# Nanobody substitutions against glucose-1-phosphate adenylyltransferase

The target was glucose-1-phosphate adenylyltransferase from an Acidobacteriota bacterium.

Target sequence: MLLGADFCEADDDAPARDGNPRLGIGRDVVLDRVIVDKNARIGDGARLVNEAGVMRADGDGYYIRDGVVVVPKDGVIKPGQSV

Starting nanobody, numbered sequentially along the chain: QVQLVESGGGSVQAGGSLRLSCAASGVTGSLFAMGWFRQAPGKQREFVAAIVVDSGSTYYADSVKGRFTITRDNAKNTMYLQMDSLKPEDTAVYYCNALVMNSHSGLDSYWGQGTQVTVSS

All structures and binding outcomes below came from computation, and none was measured.

## 1. S55D

S55D, in the binder's CDR2, ranked higher than the starting design, which had no reliable pose. The new Asp55 lay against target Lys38 and hydrogen-bonded to its backbone. These contacts, perhaps aided by the lysine's positive charge, apparently outweighed the like charge of nearby target Asp37. This design became the baseline.

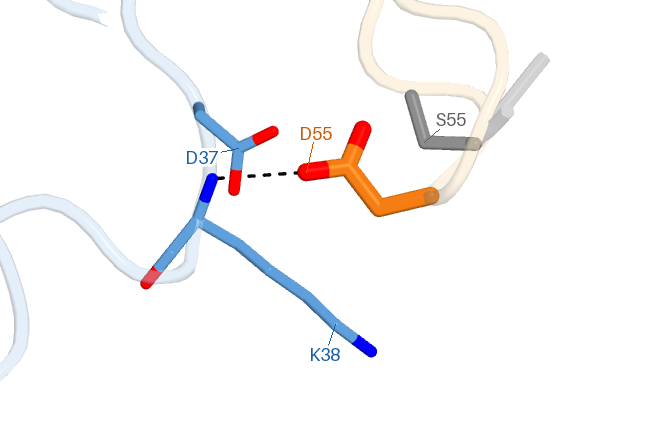
S55D, with the old side chain in gray, the new one in orange, and target Asp37 and Lys38 in blue. These views use one predicted model apiece and draw its polar contacts as dashes; the description keeps to bonds found in a majority of the models.

## 2. M101W

The calculation disfavored M101W in CDR3. Tryptophan met the same target residues as methionine, Tyr63 and Pro72, but binder Phe32 lost contact with that proline and binder Asp55 lost its hydrogen bond. The bulky ring may have shifted the neighboring loops, and the baseline kept Met101.

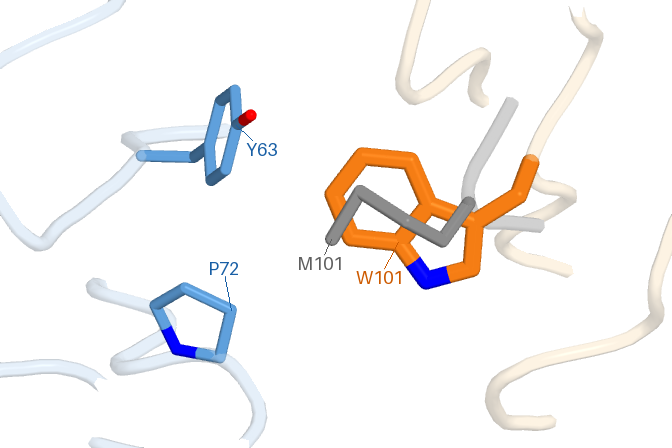
M101W beside target Tyr63 and Pro72.

## 3. F32Y

F32Y in CDR1 ranked far lower and was dropped. Binder Phe32 had nestled among target Ile35, Asp37, Val70 and Pro72, whereas the tyrosine design could not be placed with confidence. This largely nonpolar site probably lacked room or a partner for the added hydroxyl.

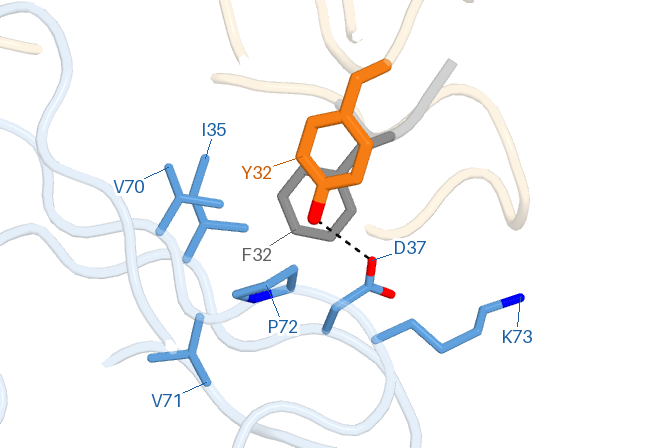
F32Y with target Ile35, Asp37, Val70 and Pro72.

## 4. D55E

With D55E, the modelled interaction got weaker. Glutamate preserved the contact with target Lys38 and the hydrogen bond to its backbone, but binder Tyr59 lost its packing against target Val36, as did binder Met101 against target Pro72. Accommodating the longer acid may have displaced the binder. Asp55 stayed.

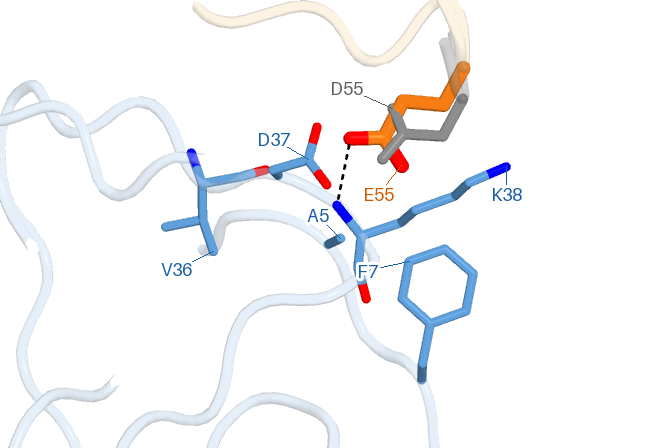
D55E near target Val36, Asp37 and Lys38.

## 5. S109P

S109P in CDR3 was strongly disfavored. Binder Ser109 had only grazed target Arg65 and Asp66, yet proline left no dependable pose. So light a contact did not explain the loss, which might instead have reflected a change in loop shape.

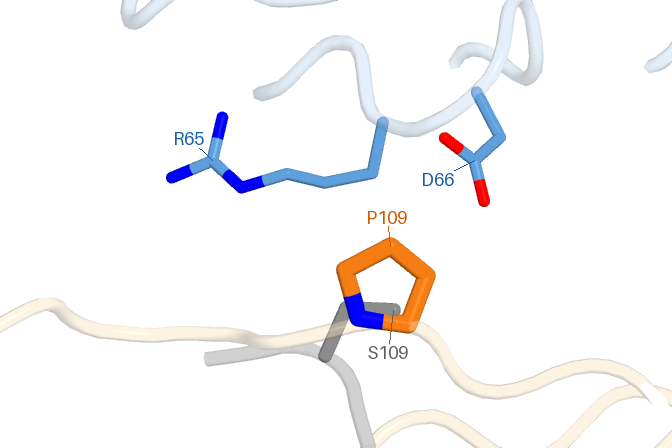
S109P beside target Arg65 and Asp66.

## 6. V52Y

The CDR2 substitution V52Y was expected to hurt greatly. Binder Val52 had lightly touched target Ile35, Val36 and Asp37, and no convincing complex emerged with tyrosine. The space beside this stretch of the target was probably too small for an aromatic ring.

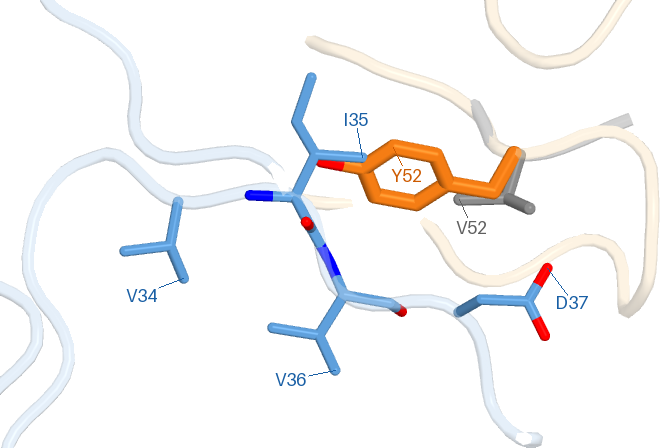
V52Y laid onto the earlier design's pose, with target Val34, Ile35, Val36 and Asp37.

## 7. L107V

L107V in CDR3 ranked far below the baseline. Binder Leu107 had rested against target Tyr63, Arg65 and Val70, with its backbone hydrogen-bonded to the arginine. The valine design had no reliable placement. Although also hydrophobic, valine is shorter and branches closer to the backbone, so it may have failed to span this patch.

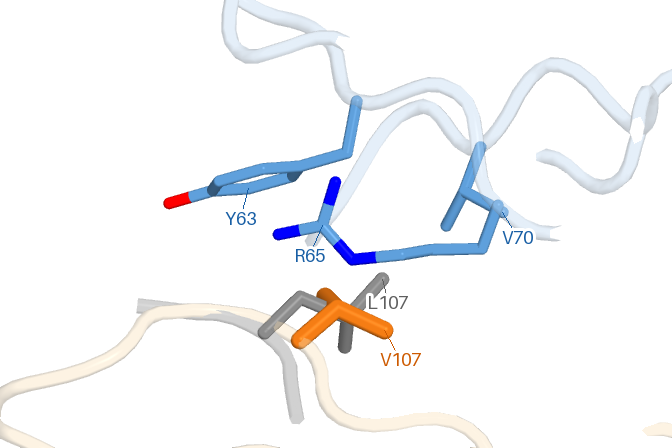
L107V among target Tyr63, Arg65 and Val70.

## 8. D54S

D54S in CDR2 weakened the modelled interaction. Locally the exchange looked attractive, since serine replaced a like-charge approach to target Asp37 with a hydrogen bond. However, binder Asp55 lost its bond to the target Lys38 backbone, and binder Tyr59 lost its packing against target Val36. Those losses apparently cost more than the local gain, so Asp54 remained.

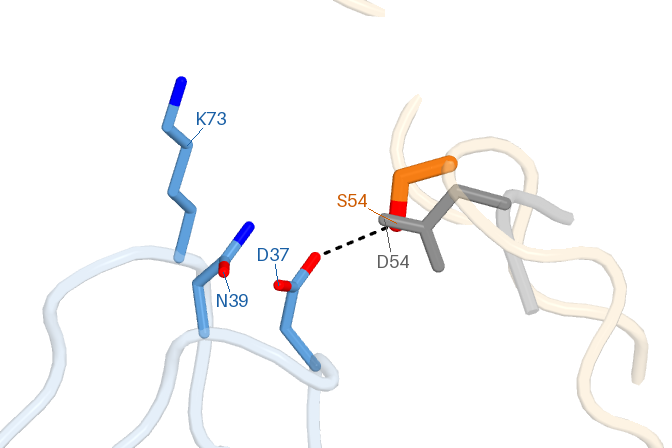
D54S with target Asp37, Asn39 and Lys73.

## 9. S109A

S109A ranked lower and was not kept. Serine's faint contacts with target Arg65 and Asp66 gave way to an uncertain pose. Added bulk could not be the cause, which suggested a role for the serine hydroxyl, although the contacts did not reveal one.

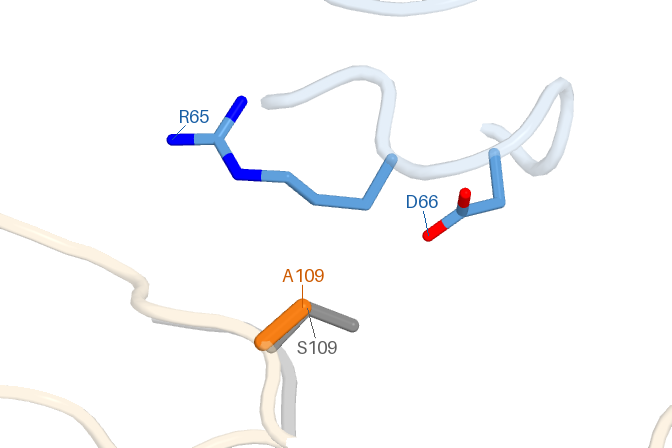
S109A near target Arg65 and Asp66.

## 10. A33S

The calculation favored A33S in CDR1. Alanine and serine both just brushed target Ile35, so the contacts did not explain the gain. The substitution joined S55D in the baseline.

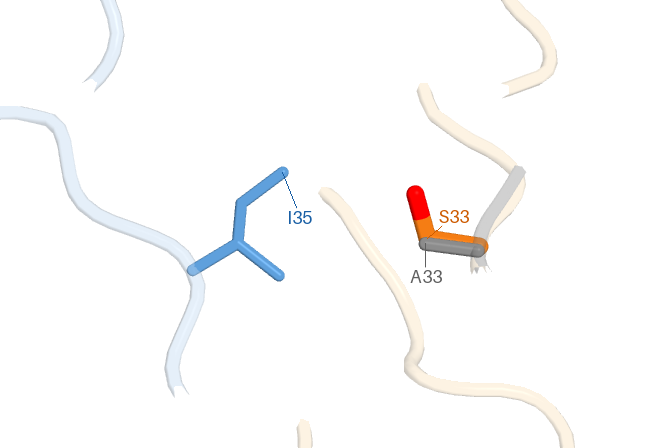
A33S beside target Ile35.

## 11. G106D

G106D in CDR3 was expected to hurt. Binder Gly106 had made glancing contact with target Tyr63, while aspartate brought a negative charge close to target Asp58. Binder Tyr59 also lost contact with target Val34. Repulsion or the loss of glycine's flexibility could have been responsible, and Gly106 was retained.

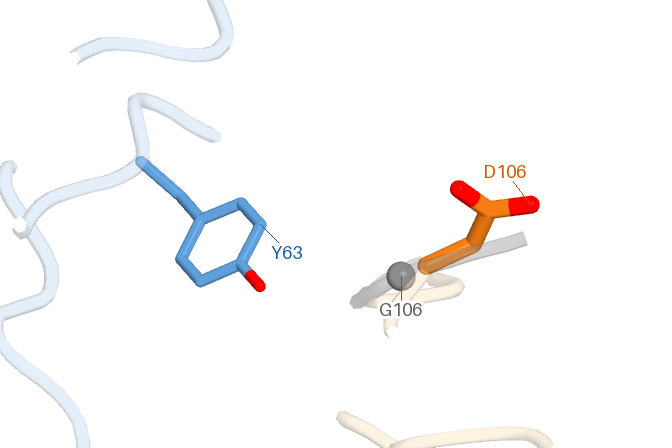
G106D beside target Tyr63.

## 12. D55H

D55H made the modelled interaction much weaker. Where binder Asp55 had engaged target Lys38 and its backbone, histidine gave no trustworthy pose. A larger, mostly neutral ring seemed a poor replacement for a short acid beside the lysine.

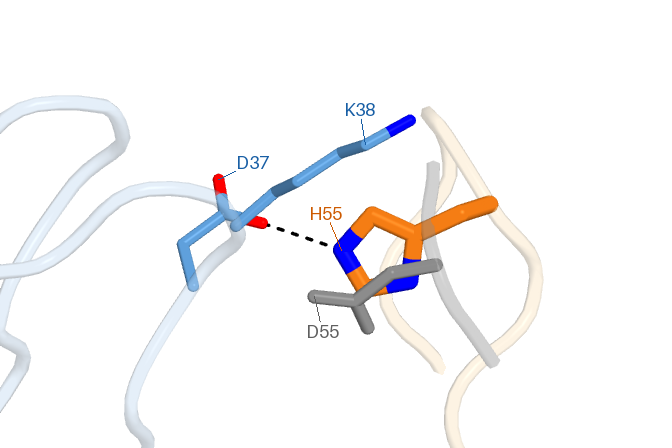
D55H with target Asp37 and Lys38.

## 13. D55S

D55S, which restored the starting residue while keeping A33S, ranked far lower. Serine made no consistent contact with the target. Binder Phe32 and Met101 also came away from target Pro72, and binder Leu107 lost its packing against target Arg65. Binder Asp55 thus appeared to help seat the other loops as well as its own.

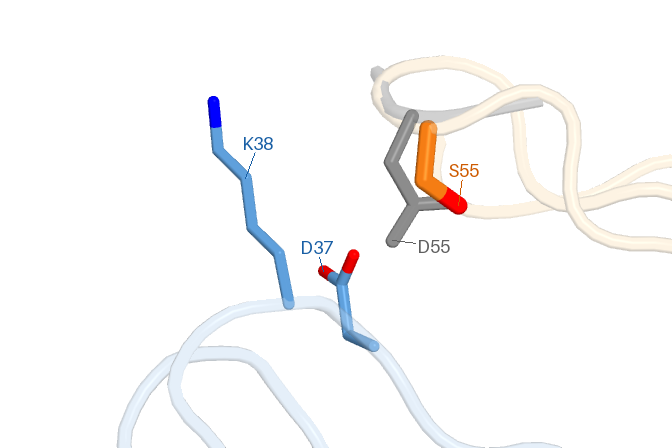
D55S near target Asp37 and Lys38.

## 14. S109Y

The calculation strongly disfavored S109Y. In this baseline, binder Ser109 only skimmed target Asp66, and tyrosine left the binder without a credible pose. Crowding was possible, but could not also account for the earlier loss with alanine.

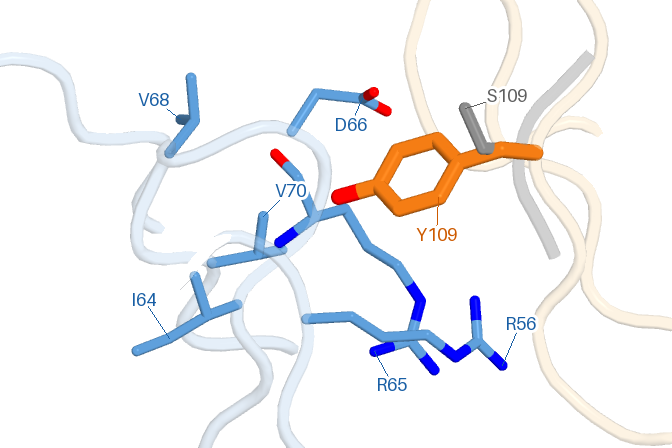
S109Y laid onto the earlier design's pose, with target residues including Arg65, Asp66 and Val68.

## 15. Y59R

Y59R in CDR2 was expected to hurt severely. Binder Tyr59 had covered target Val34, Ile35 and Val36 and hydrogen-bonded to the Val36 backbone. Arginine retained only a marginal contact with target Val34. A flexible, charged side chain was probably ill suited to this hydrophobic strand.

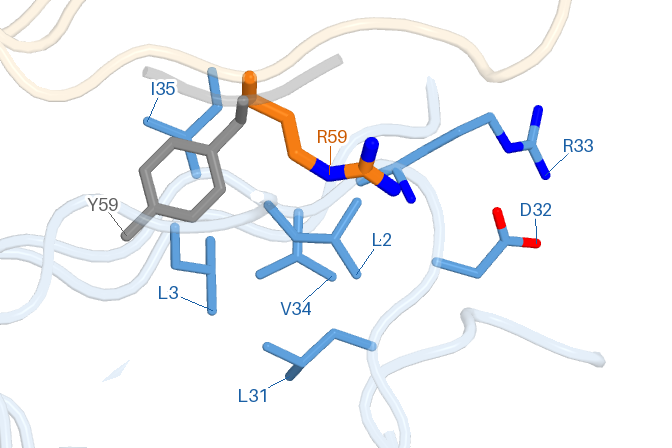
Y59R with target Asp32, Arg33, Val34 and Ile35.

## 16. D55Q

D55Q ranked far below the baseline. Glutamine still leaned on target Lys38, but hydrogen-bonded to target Asp37 instead of the lysine's backbone. Binder Phe32, Phe47 and Ala50 lost contact with target Pro72, Arg33 and Ile35, respectively. As at binder position 54, trading an apparent repulsion for a hydrogen bond came with losses elsewhere.

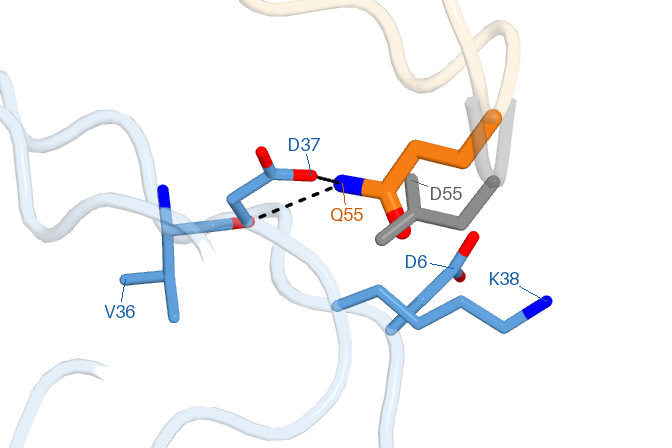
D55Q beside target Val36, Asp37 and Lys38.

## 17. S109R

With S109R, the modelled interaction became far weaker. Binder Ser109 had been in slight contact with target Asp66, but offering that acid an opposite charge yielded no reliable complex. Small, cyclic, aromatic and charged replacements had all ranked lower, consistent with serine supporting the shape of CDR3.

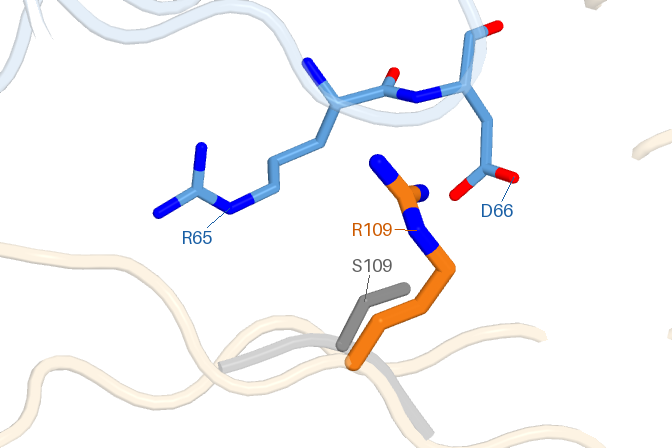
S109R laid onto the earlier design's pose, with target Arg65 and Asp66.

## 18. Y59F

Y59F ranked higher and became the baseline. Phenylalanine kept the ring against target Val34, Ile35 and Val36 while giving up the hydrogen bond to the Val36 backbone. Together with the arginine result, this suggested that the nonpolar ring mattered most. The hydroxyl's bond may not have repaid the cost of removing it from water.

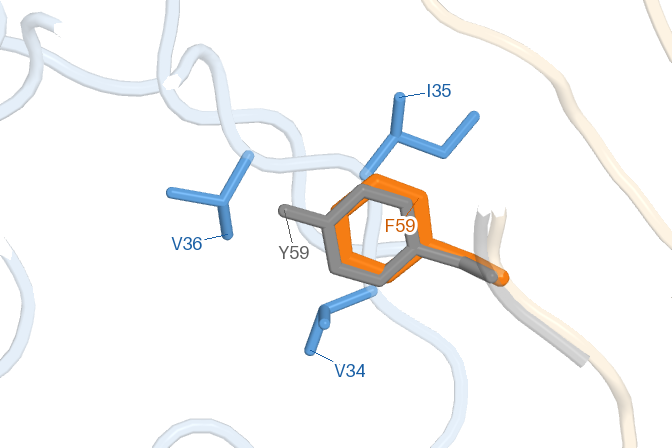
Y59F along target Val34, Ile35 and Val36.

## The resulting design

The best design carried A33S/S55D/Y59F. It ranked far higher than the start, and its interface was predicted with confidence.

Final sequence: QVQLVESGGGSVQAGGSLRLSCAASGVTGSLFSMGWFRQAPGKQREFVAAIVVDDGSTFYADSVKGRFTITRDNAKNTMYLQMDSLKPEDTAVYYCNALVMNSHSGLDSYWGQGTQVTVSS

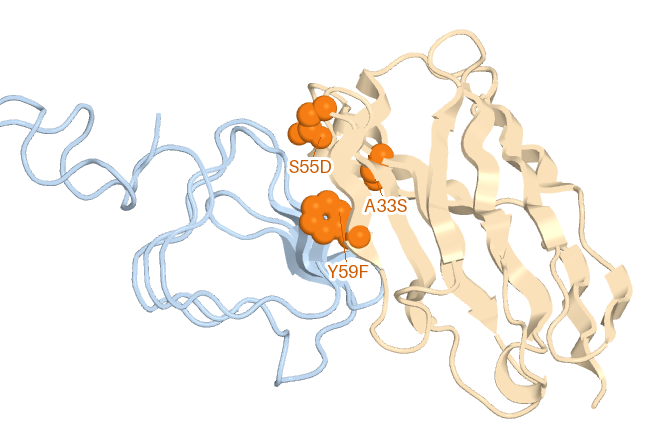
The whole final complex, with the target in pale blue, the binder in pale orange and the side chains that differ from the start as orange spheres.

## What this target wants from a binder

The predictions favored closely fitted nonpolar side chains over the target's strands and adjoining loops. Binder Phe59 covered target Val34 to Val36, and binder Phe32 sat among target Ile35, Val70 and Pro72. At both positions, phenylalanine ranked above tyrosine. Around target Tyr63, the calculation preferred binder Met101 to the larger tryptophan and binder Leu107 to the shorter valine.

Untested positions also formed part of the modelled interface. Binder Ala50 met target Ile35, and binder Leu99 met target Arg65 and Val70. In the binder's framework, Arg45 formed a salt bridge with target Asp66, Phe37 and Trp111 lay against that same acid, and Phe47 contacted target Arg33, Ile35 and Val68.

Among the binder's polar positions, the predictions favored a short acid at 55, bonded to the backbone of target Lys38, along with aspartate at 54 and, for unclear reasons, serine at 33 and 109. They disfavored a bulky ring at 52, arginine at 59 and aspartate at 106. They also argued against neutralizing the CDR2 acids merely because they lay near target Asp37, or assuming that a residue with little target contact was free to change.